# Nanobody mutants against a pneumococcal DNA ligase BRCT domain

The target is the BRCT domain of DNA ligase from Streptococcus pneumoniae.

Target sequence: VADAALSGLTVVLTGKLERLKRSEAKSKLESLGAKVTGSISKKTDLVVVGADAGSKLQKAQELGIQVRDEAWLESL

Starting nanobody, numbered sequentially along the chain: QVQLVESGGGLVQAGGSLRLSCAVSGRTDSSKNIGWFRQAPGKEREFVATIWLRDDLTLYADSVKGRFTISRDTAKNMVFLQMNSLKIEDTALYYCAVWPYKYLKAGDYSSGDVYWGQGTQVTVSS

All structures and binding effects here are computed, not measured.

## CDR2 and CDR3 in the starting interface

The first mutant is R54K/L57T. In the nanobody's CDR2, Arg54 hydrogen-bonds to the target's helical Ser75, and Leu57 rests on target Leu46 and Gln66. The pair is predicted to be severely damaging, and the starting design remains the parent sequence. No reliable binding mode emerges. Lysine lacks arginine's broad hydrogen-bonding group and threonine offers less nonpolar surface than leucine, so either could be responsible.

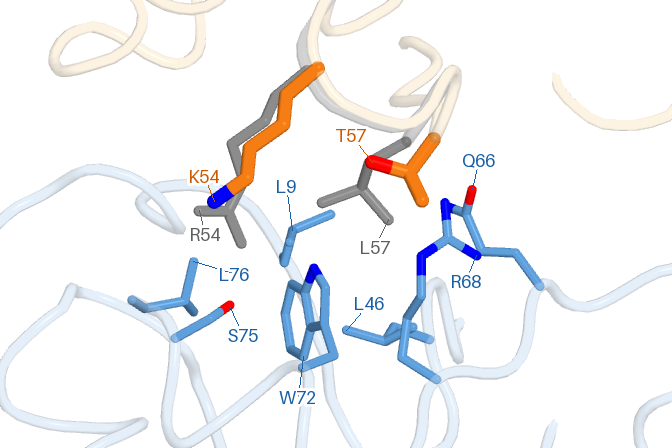
R54K and L57T near target Leu46, Gln66 and Ser75, with old side chains in gray, new ones in orange and target residues in blue. Dashes in these pictures mark polar contacts in a single prediction; the description keeps to bonds found in a majority of the models.

T58A/K102Y/S110R spans both loops. Thr58 hydrogen-bonds to target Gln66 through backbone and side chain, Lys102 makes a backbone-to-backbone bond with target Ala5, and Ser110 has no lasting contact. This mutant ranks worse, and its placement is uncertain. Alanine removes a hydroxyl while the other mutations add bulk, but their effects cannot be separated.

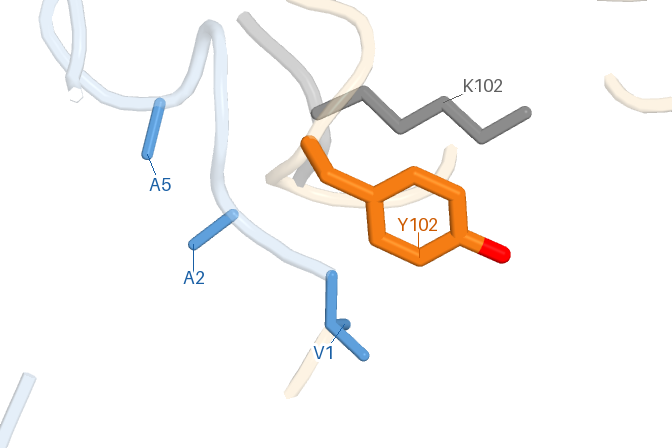
K102Y beside target Val1, Ala2 and Ala5.

D55E/D56E/L57T alters consecutive CDR2 residues. Asp55 forms a salt bridge and a backbone hydrogen bond with target Arg68, and also hydrogen-bonds to target Trp72. Asp56 only grazes target Gln66 and Arg68, while Leu57 covers target Leu46 and Gln66. The predicted effect is strongly negative, with no dependable pose. Glutamate keeps the charge but may overreach at position 55, although L57T alone could explain the drop.

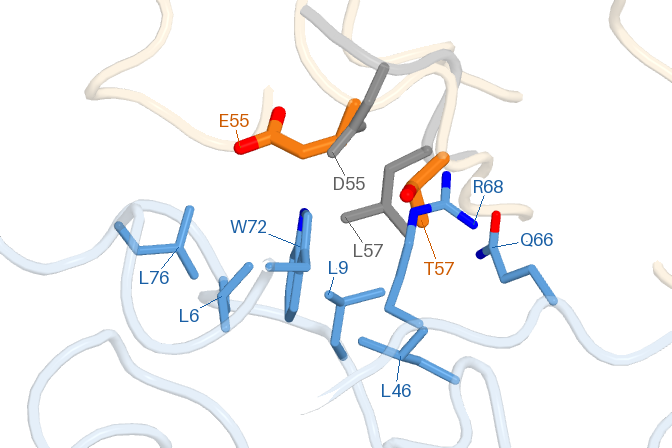
D55E and L57T against target Leu46, Gln66, Arg68 and Trp72.

D56V/K102E replaces the lightly engaged Asp56 and the lysine whose backbone pairs with target Ala5. It ranks far below the parent sequence and cannot be placed reliably. The old contacts offer little explanation, since neither side chain has a prominent partner.

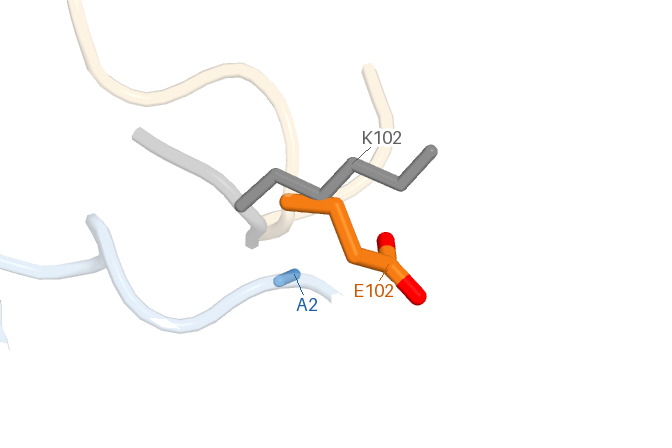
K102E next to target Ala2.

In D55Y/K105S, the aspartate bound to target Arg68 and Trp72 changes along with Lys105, which brushes target Ser7. The combination is predicted to be highly damaging. The complex is left undefined, plausibly because a bulky, neutral tyrosine cannot supply the salt bridge.

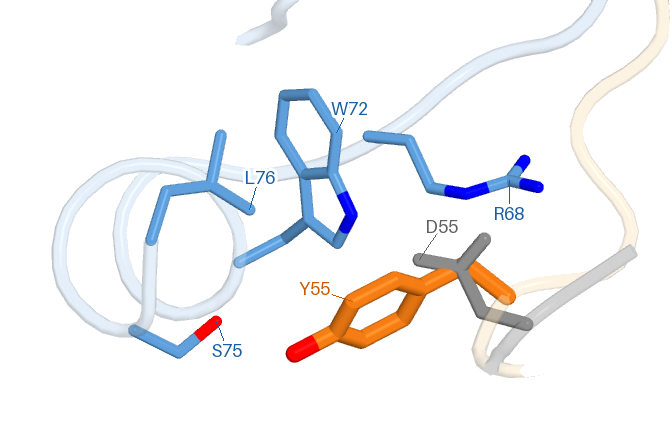
D55Y facing target Arg68 and Trp72.

D55E/Y101R lengthens that same aspartate and replaces Tyr101, which lies against target Ala5. The predicted effect is heavily negative, and no convincing pose results. Both mutants containing D55E fare poorly, suggesting that charge alone is insufficient, though here arginine also brings a charge to a nonpolar contact.

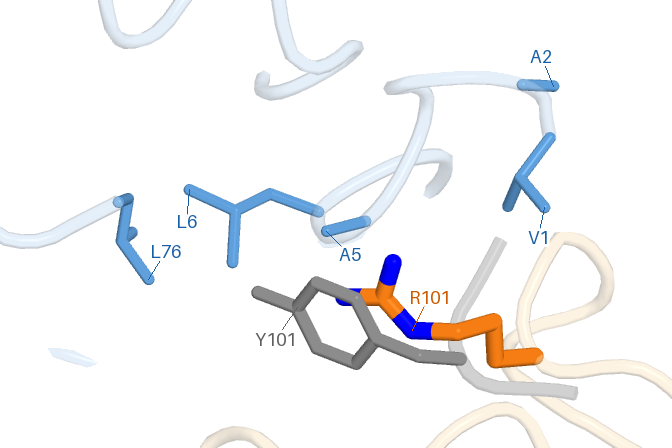
Y101R near target Val1, Ala2, Ala5 and Leu6.

D56Q/K102L revisits Asp56, at the fringe of target Gln66 and Arg68, and Lys102, backbone-bonded to target Ala5. This mutant ranks much worse, without a settled binding mode. The contacts do not show why, although Asp56 might help shape its loop.

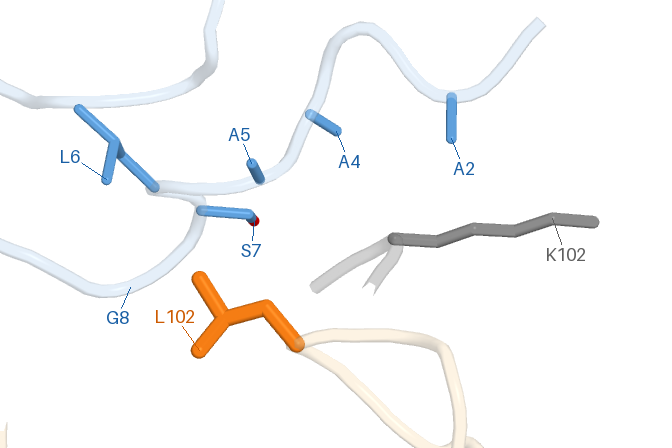
K102L alongside target Ala4, Ala5, Leu6 and Ser7.

W99I/L104S falls within CDR3. Trp99 has no persistent target contact, whereas Leu104 pairs its backbone with target Ala5 and leans on target Leu9. The pair is predicted to be advantageous and becomes the parent sequence. Ile99 stays off the target and Ser104 only skims target Ser7 and Gly8, but nanobody Lys105 gains a salt bridge with target Asp45. The smaller side chains may let CDR3 settle differently, though neither mutation can be credited alone.

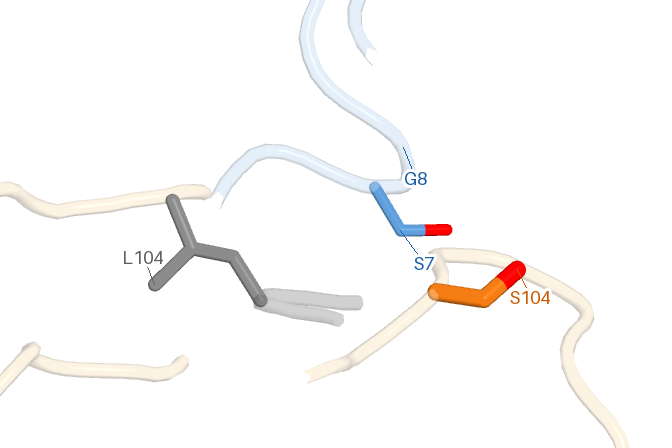
L104S beside target Ser7 and Gly8.

## Around target Leu9, Asp45 and Ser75

R54F/L57Q is made on this new parent sequence, where Arg54 hydrogen-bonds to both backbone and side chain of target Ser75, and Leu57 nestles among target Leu9, Leu46 and Gln66. The predicted effect is sharply negative, with no trustworthy pose. Phenylalanine cannot donate those hydrogen bonds, and glutamine puts a polar group into a largely hydrophobic site.

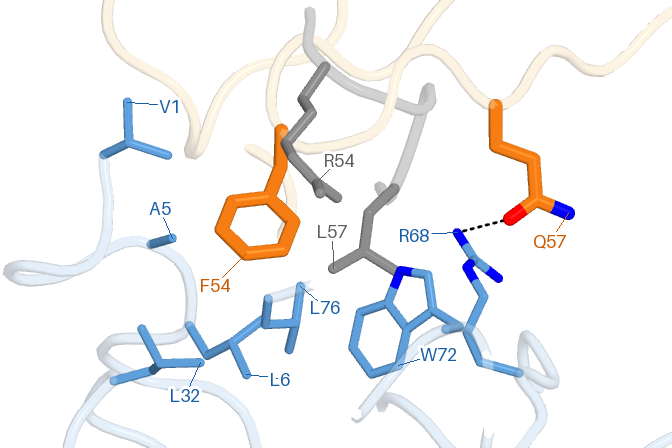
R54F and L57Q with target Leu6, Arg68, Trp72 and Leu76.

L57Y/K105V changes the same leucine and the lysine now paired with target Asp45. It ranks far worse, and its position on the target is unresolved. Valine cannot form the salt bridge, and tyrosine may be too large for the space by target Leu9 and Leu46.

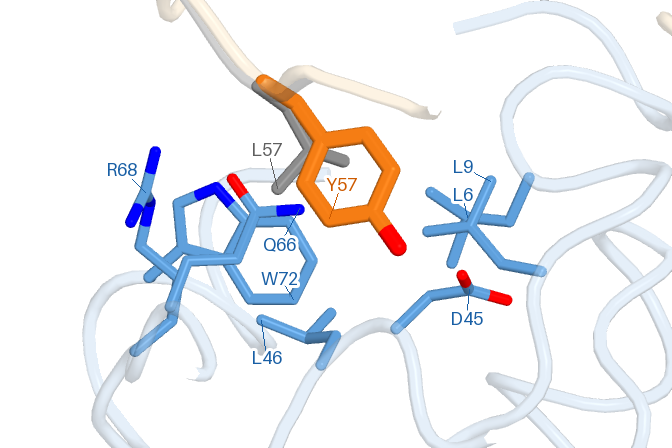
L57Y among target Leu9, Leu46 and Gln66.

R54N/Y101L/Y103N replaces the partner of target Ser75 and two tyrosines: Tyr101, now resting on target Ala2, and Tyr103, which grazes target Ser7. Together these mutations are predicted to be very damaging. No reliable pose remains. Asparagine can hydrogen-bond but may be too short at position 54.

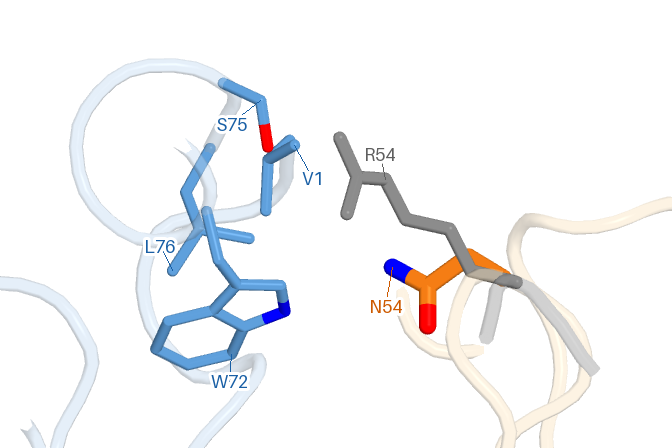
R54N near target Trp72, Ser75 and Leu76.

For L59Y/K102D/Y103F, the old contacts are Leu59 on target Leu9 and Asp45, Lys102 on target Ala4, and Tyr103 lightly on target Ser7. The mutant falls far behind the parent sequence in the ranking and has no clear binding mode. Crowding by Tyr59 is one possible cause, and the charge reversal at 102 is another.

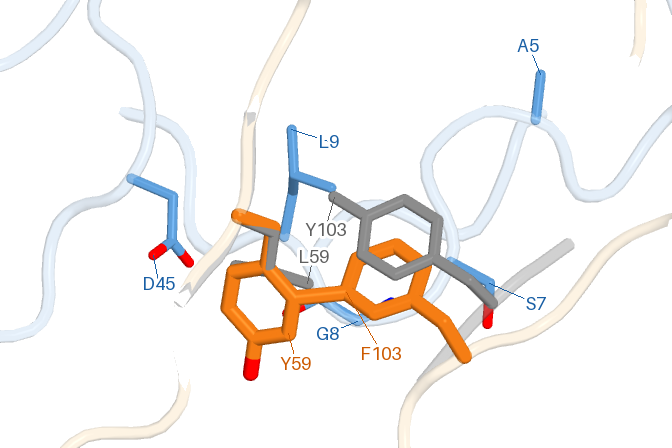
L59Y and Y103F by target Ser7, Gly8, Leu9 and Asp45.

L57Y/T58A/L59M rewrites the stretch where the two leucines cover target Leu9, Asp45, Leu46 and Gln66, and Thr58 hydrogen-bonds to that glutamine. The predicted effect is strongly negative, leaving the placement in doubt. Tyrosine and methionine both offer nonpolar surface, so shape may matter here as much as hydrophobicity.

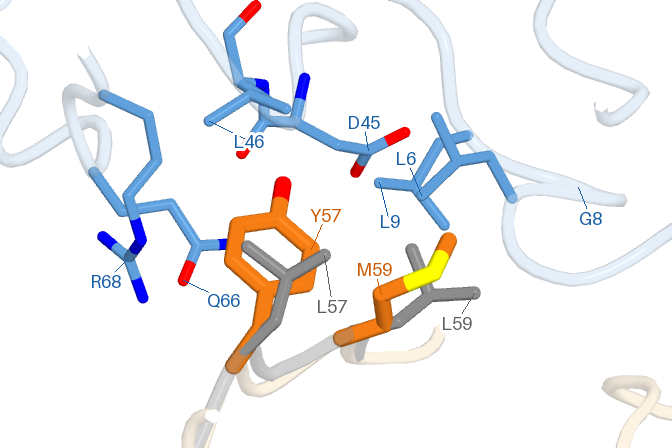
L57Y and L59M over target Leu9, Asp45, Leu46 and Gln66.

## Target Gln66, Arg68 and the N-terminal loop

T58L/K102P replaces the threonine bonded to target Gln66 and the lysine lying on target Ala4. It ranks better and is carried forward as the parent sequence. Leu58 keeps the backbone bond to target Gln66, so the hydroxyl appears dispensable. Pro102 sits against target Ala5 and Leu9, and nanobody Tyr101 moves onto target Ala4, while Lys105 loses its salt bridge. Proline's compact, rigid ring may suit this nonpolar patch better than the other residues tried at 102, but its contribution is not separated from that of Leu58.

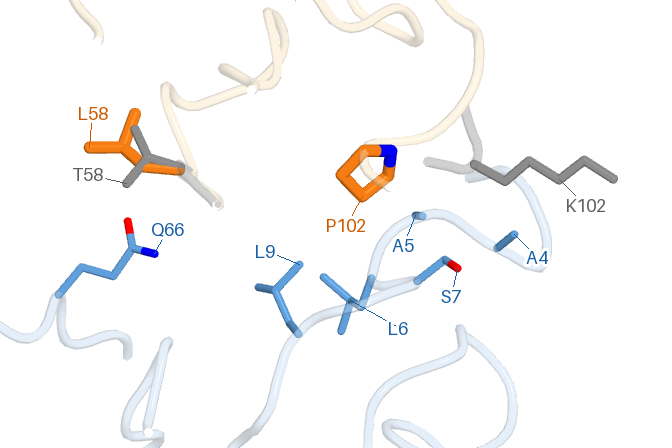
T58L and K102P with target Ala4, Ala5, Leu9 and Gln66.

D55T/Y101F alters Asp55, here hydrogen-bonded to target Arg68 and Trp72, and Tyr101, on target Ala4. These mutations are predicted to be severely damaging, with no credible pose. Phenylalanine preserves the ring, so the lost carboxylate at 55 seems the likelier cause.

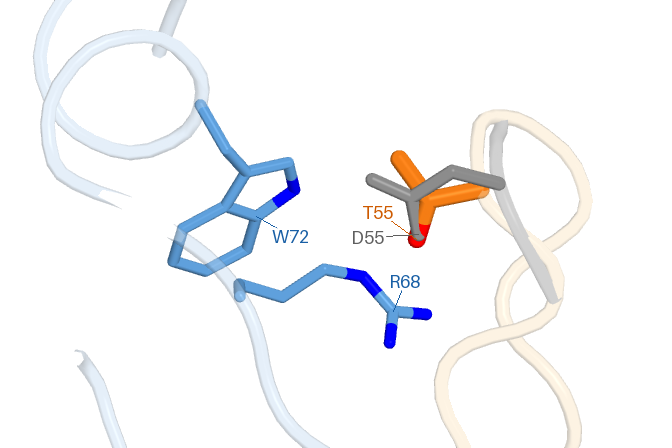
D55T beside target Arg68 and Trp72.

L57R/L58Y/L59M exchanges three leucines. Leu57 contacts target Leu9, Leu46 and Gln66, Leu58 bonds to that glutamine through its backbone, and Leu59 covers target Gly8, Leu9 and Asp45. The mutant ranks much worse and finds no dependable placement. Arginine at 57 would probably bury a charge among hydrophobic residues, close to the target's positive Arg68.

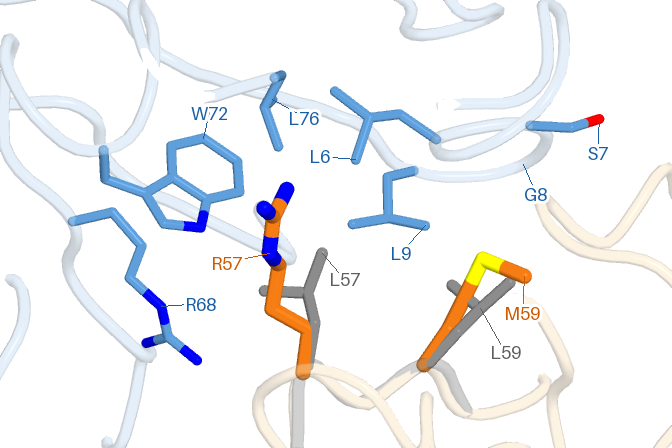
L57R and L59M near target Gly8, Leu9, Arg68 and Trp72.

Y101V/Y103D/G107R returns to CDR3, where Tyr101 rests on target Ala4, Tyr103 brushes target Ser7 and Gly8, and Gly107 makes no regular contact. The predicted effect is positive, and this mutant becomes the parent sequence. Val101 retains the contact with target Ala4, and Arg107 has no stable partner. Asp103 now lies against target Ser7 and Gly8, bonding backbone to backbone with the serine. Removing the rings may let the loops approach more closely, although size cannot be the whole story, since the mutant with Leu101 and Asn103 fares poorly.

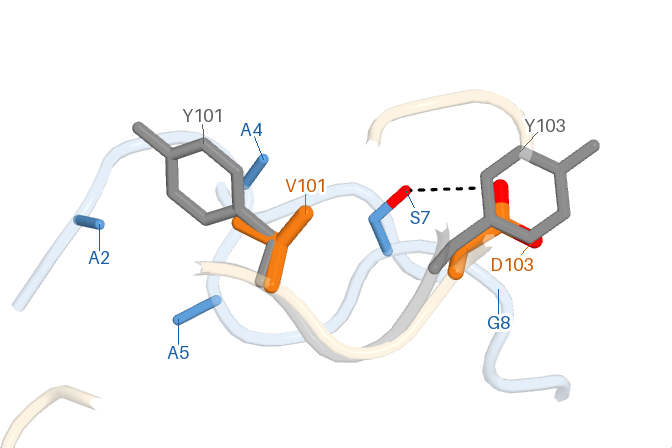
Y101V and Y103D along target Ala4, Ala5, Ser7 and Gly8.

R54V/L59H replaces the arginine bonded to target Ser75 and the leucine on target Gly8, Leu9 and Asp45. The pair is predicted to be highly damaging, so the parent sequence stands. Val54 loses steady contact with the target. His59 still lies on target Gly8 and Leu9 and hydrogen-bonds to the glycine's backbone, but it leaves target Asp45, and nanobody Asp103 slips off target Gly8. The new bond apparently does not make up for these losses.

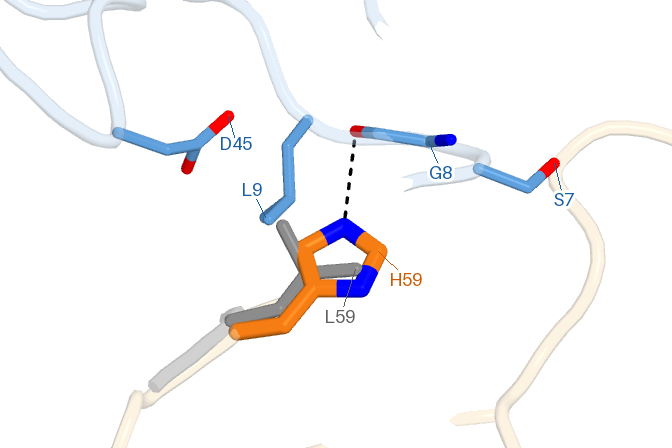
L59H among target Gly8, Leu9 and Asp45.

## The whole interface

The best design carries T58L/W99I/Y101V/K102P/Y103D/L104S/G107R. It ranks far better than the start, and its interface is predicted with confidence.

Final sequence: QVQLVESGGGLVQAGGSLRLSCAVSGRTDSSKNIGWFRQAPGKEREFVATIWLRDDLLLYADSVKGRFTISRDTAKNMVFLQMNSLKIEDTALYYCAVIPVPDSKARDYSSGDVYWGQGTQVTVSS

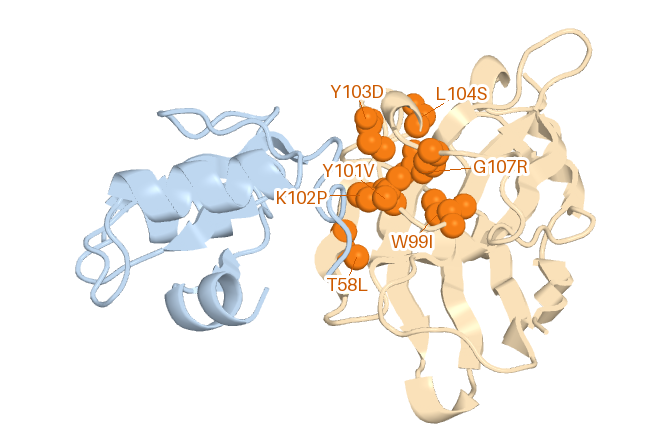
The final complex, with the target pale blue, the nanobody pale orange and side chains that differ from the start as orange spheres.

The predictions favor keeping the core of CDR2, with the caution that every mutation is assessed alongside others. Position 54 appears to need arginine's long hydrogen-bond donor for target Ser75, and position 55 a short carboxylate for target Arg68 and Trp72. Leucines at 57 and 59 cover the surface around target Leu9, Asp45 and Leu46, while position 58 holds target Gln66 through its backbone. Never mutated, nanobody Trp52 lies on target Val1, Ala5 and Leu76, and framework Asp62 and Lys65 form salt bridges with target Lys43 and Asp45, respectively.

In CDR3, the predictions favor compact residues along the target's N-terminal loop: Val101 on target Ala4, Pro102 on target Ala5 and Leu9, and Asp103 with its backbone paired to target Ser7. They argue against shortening Arg54, lengthening or neutralizing Asp55, replacing the lightly engaged Asp56, or putting polar, aromatic or longer side chains in place of Leu57 and Leu59.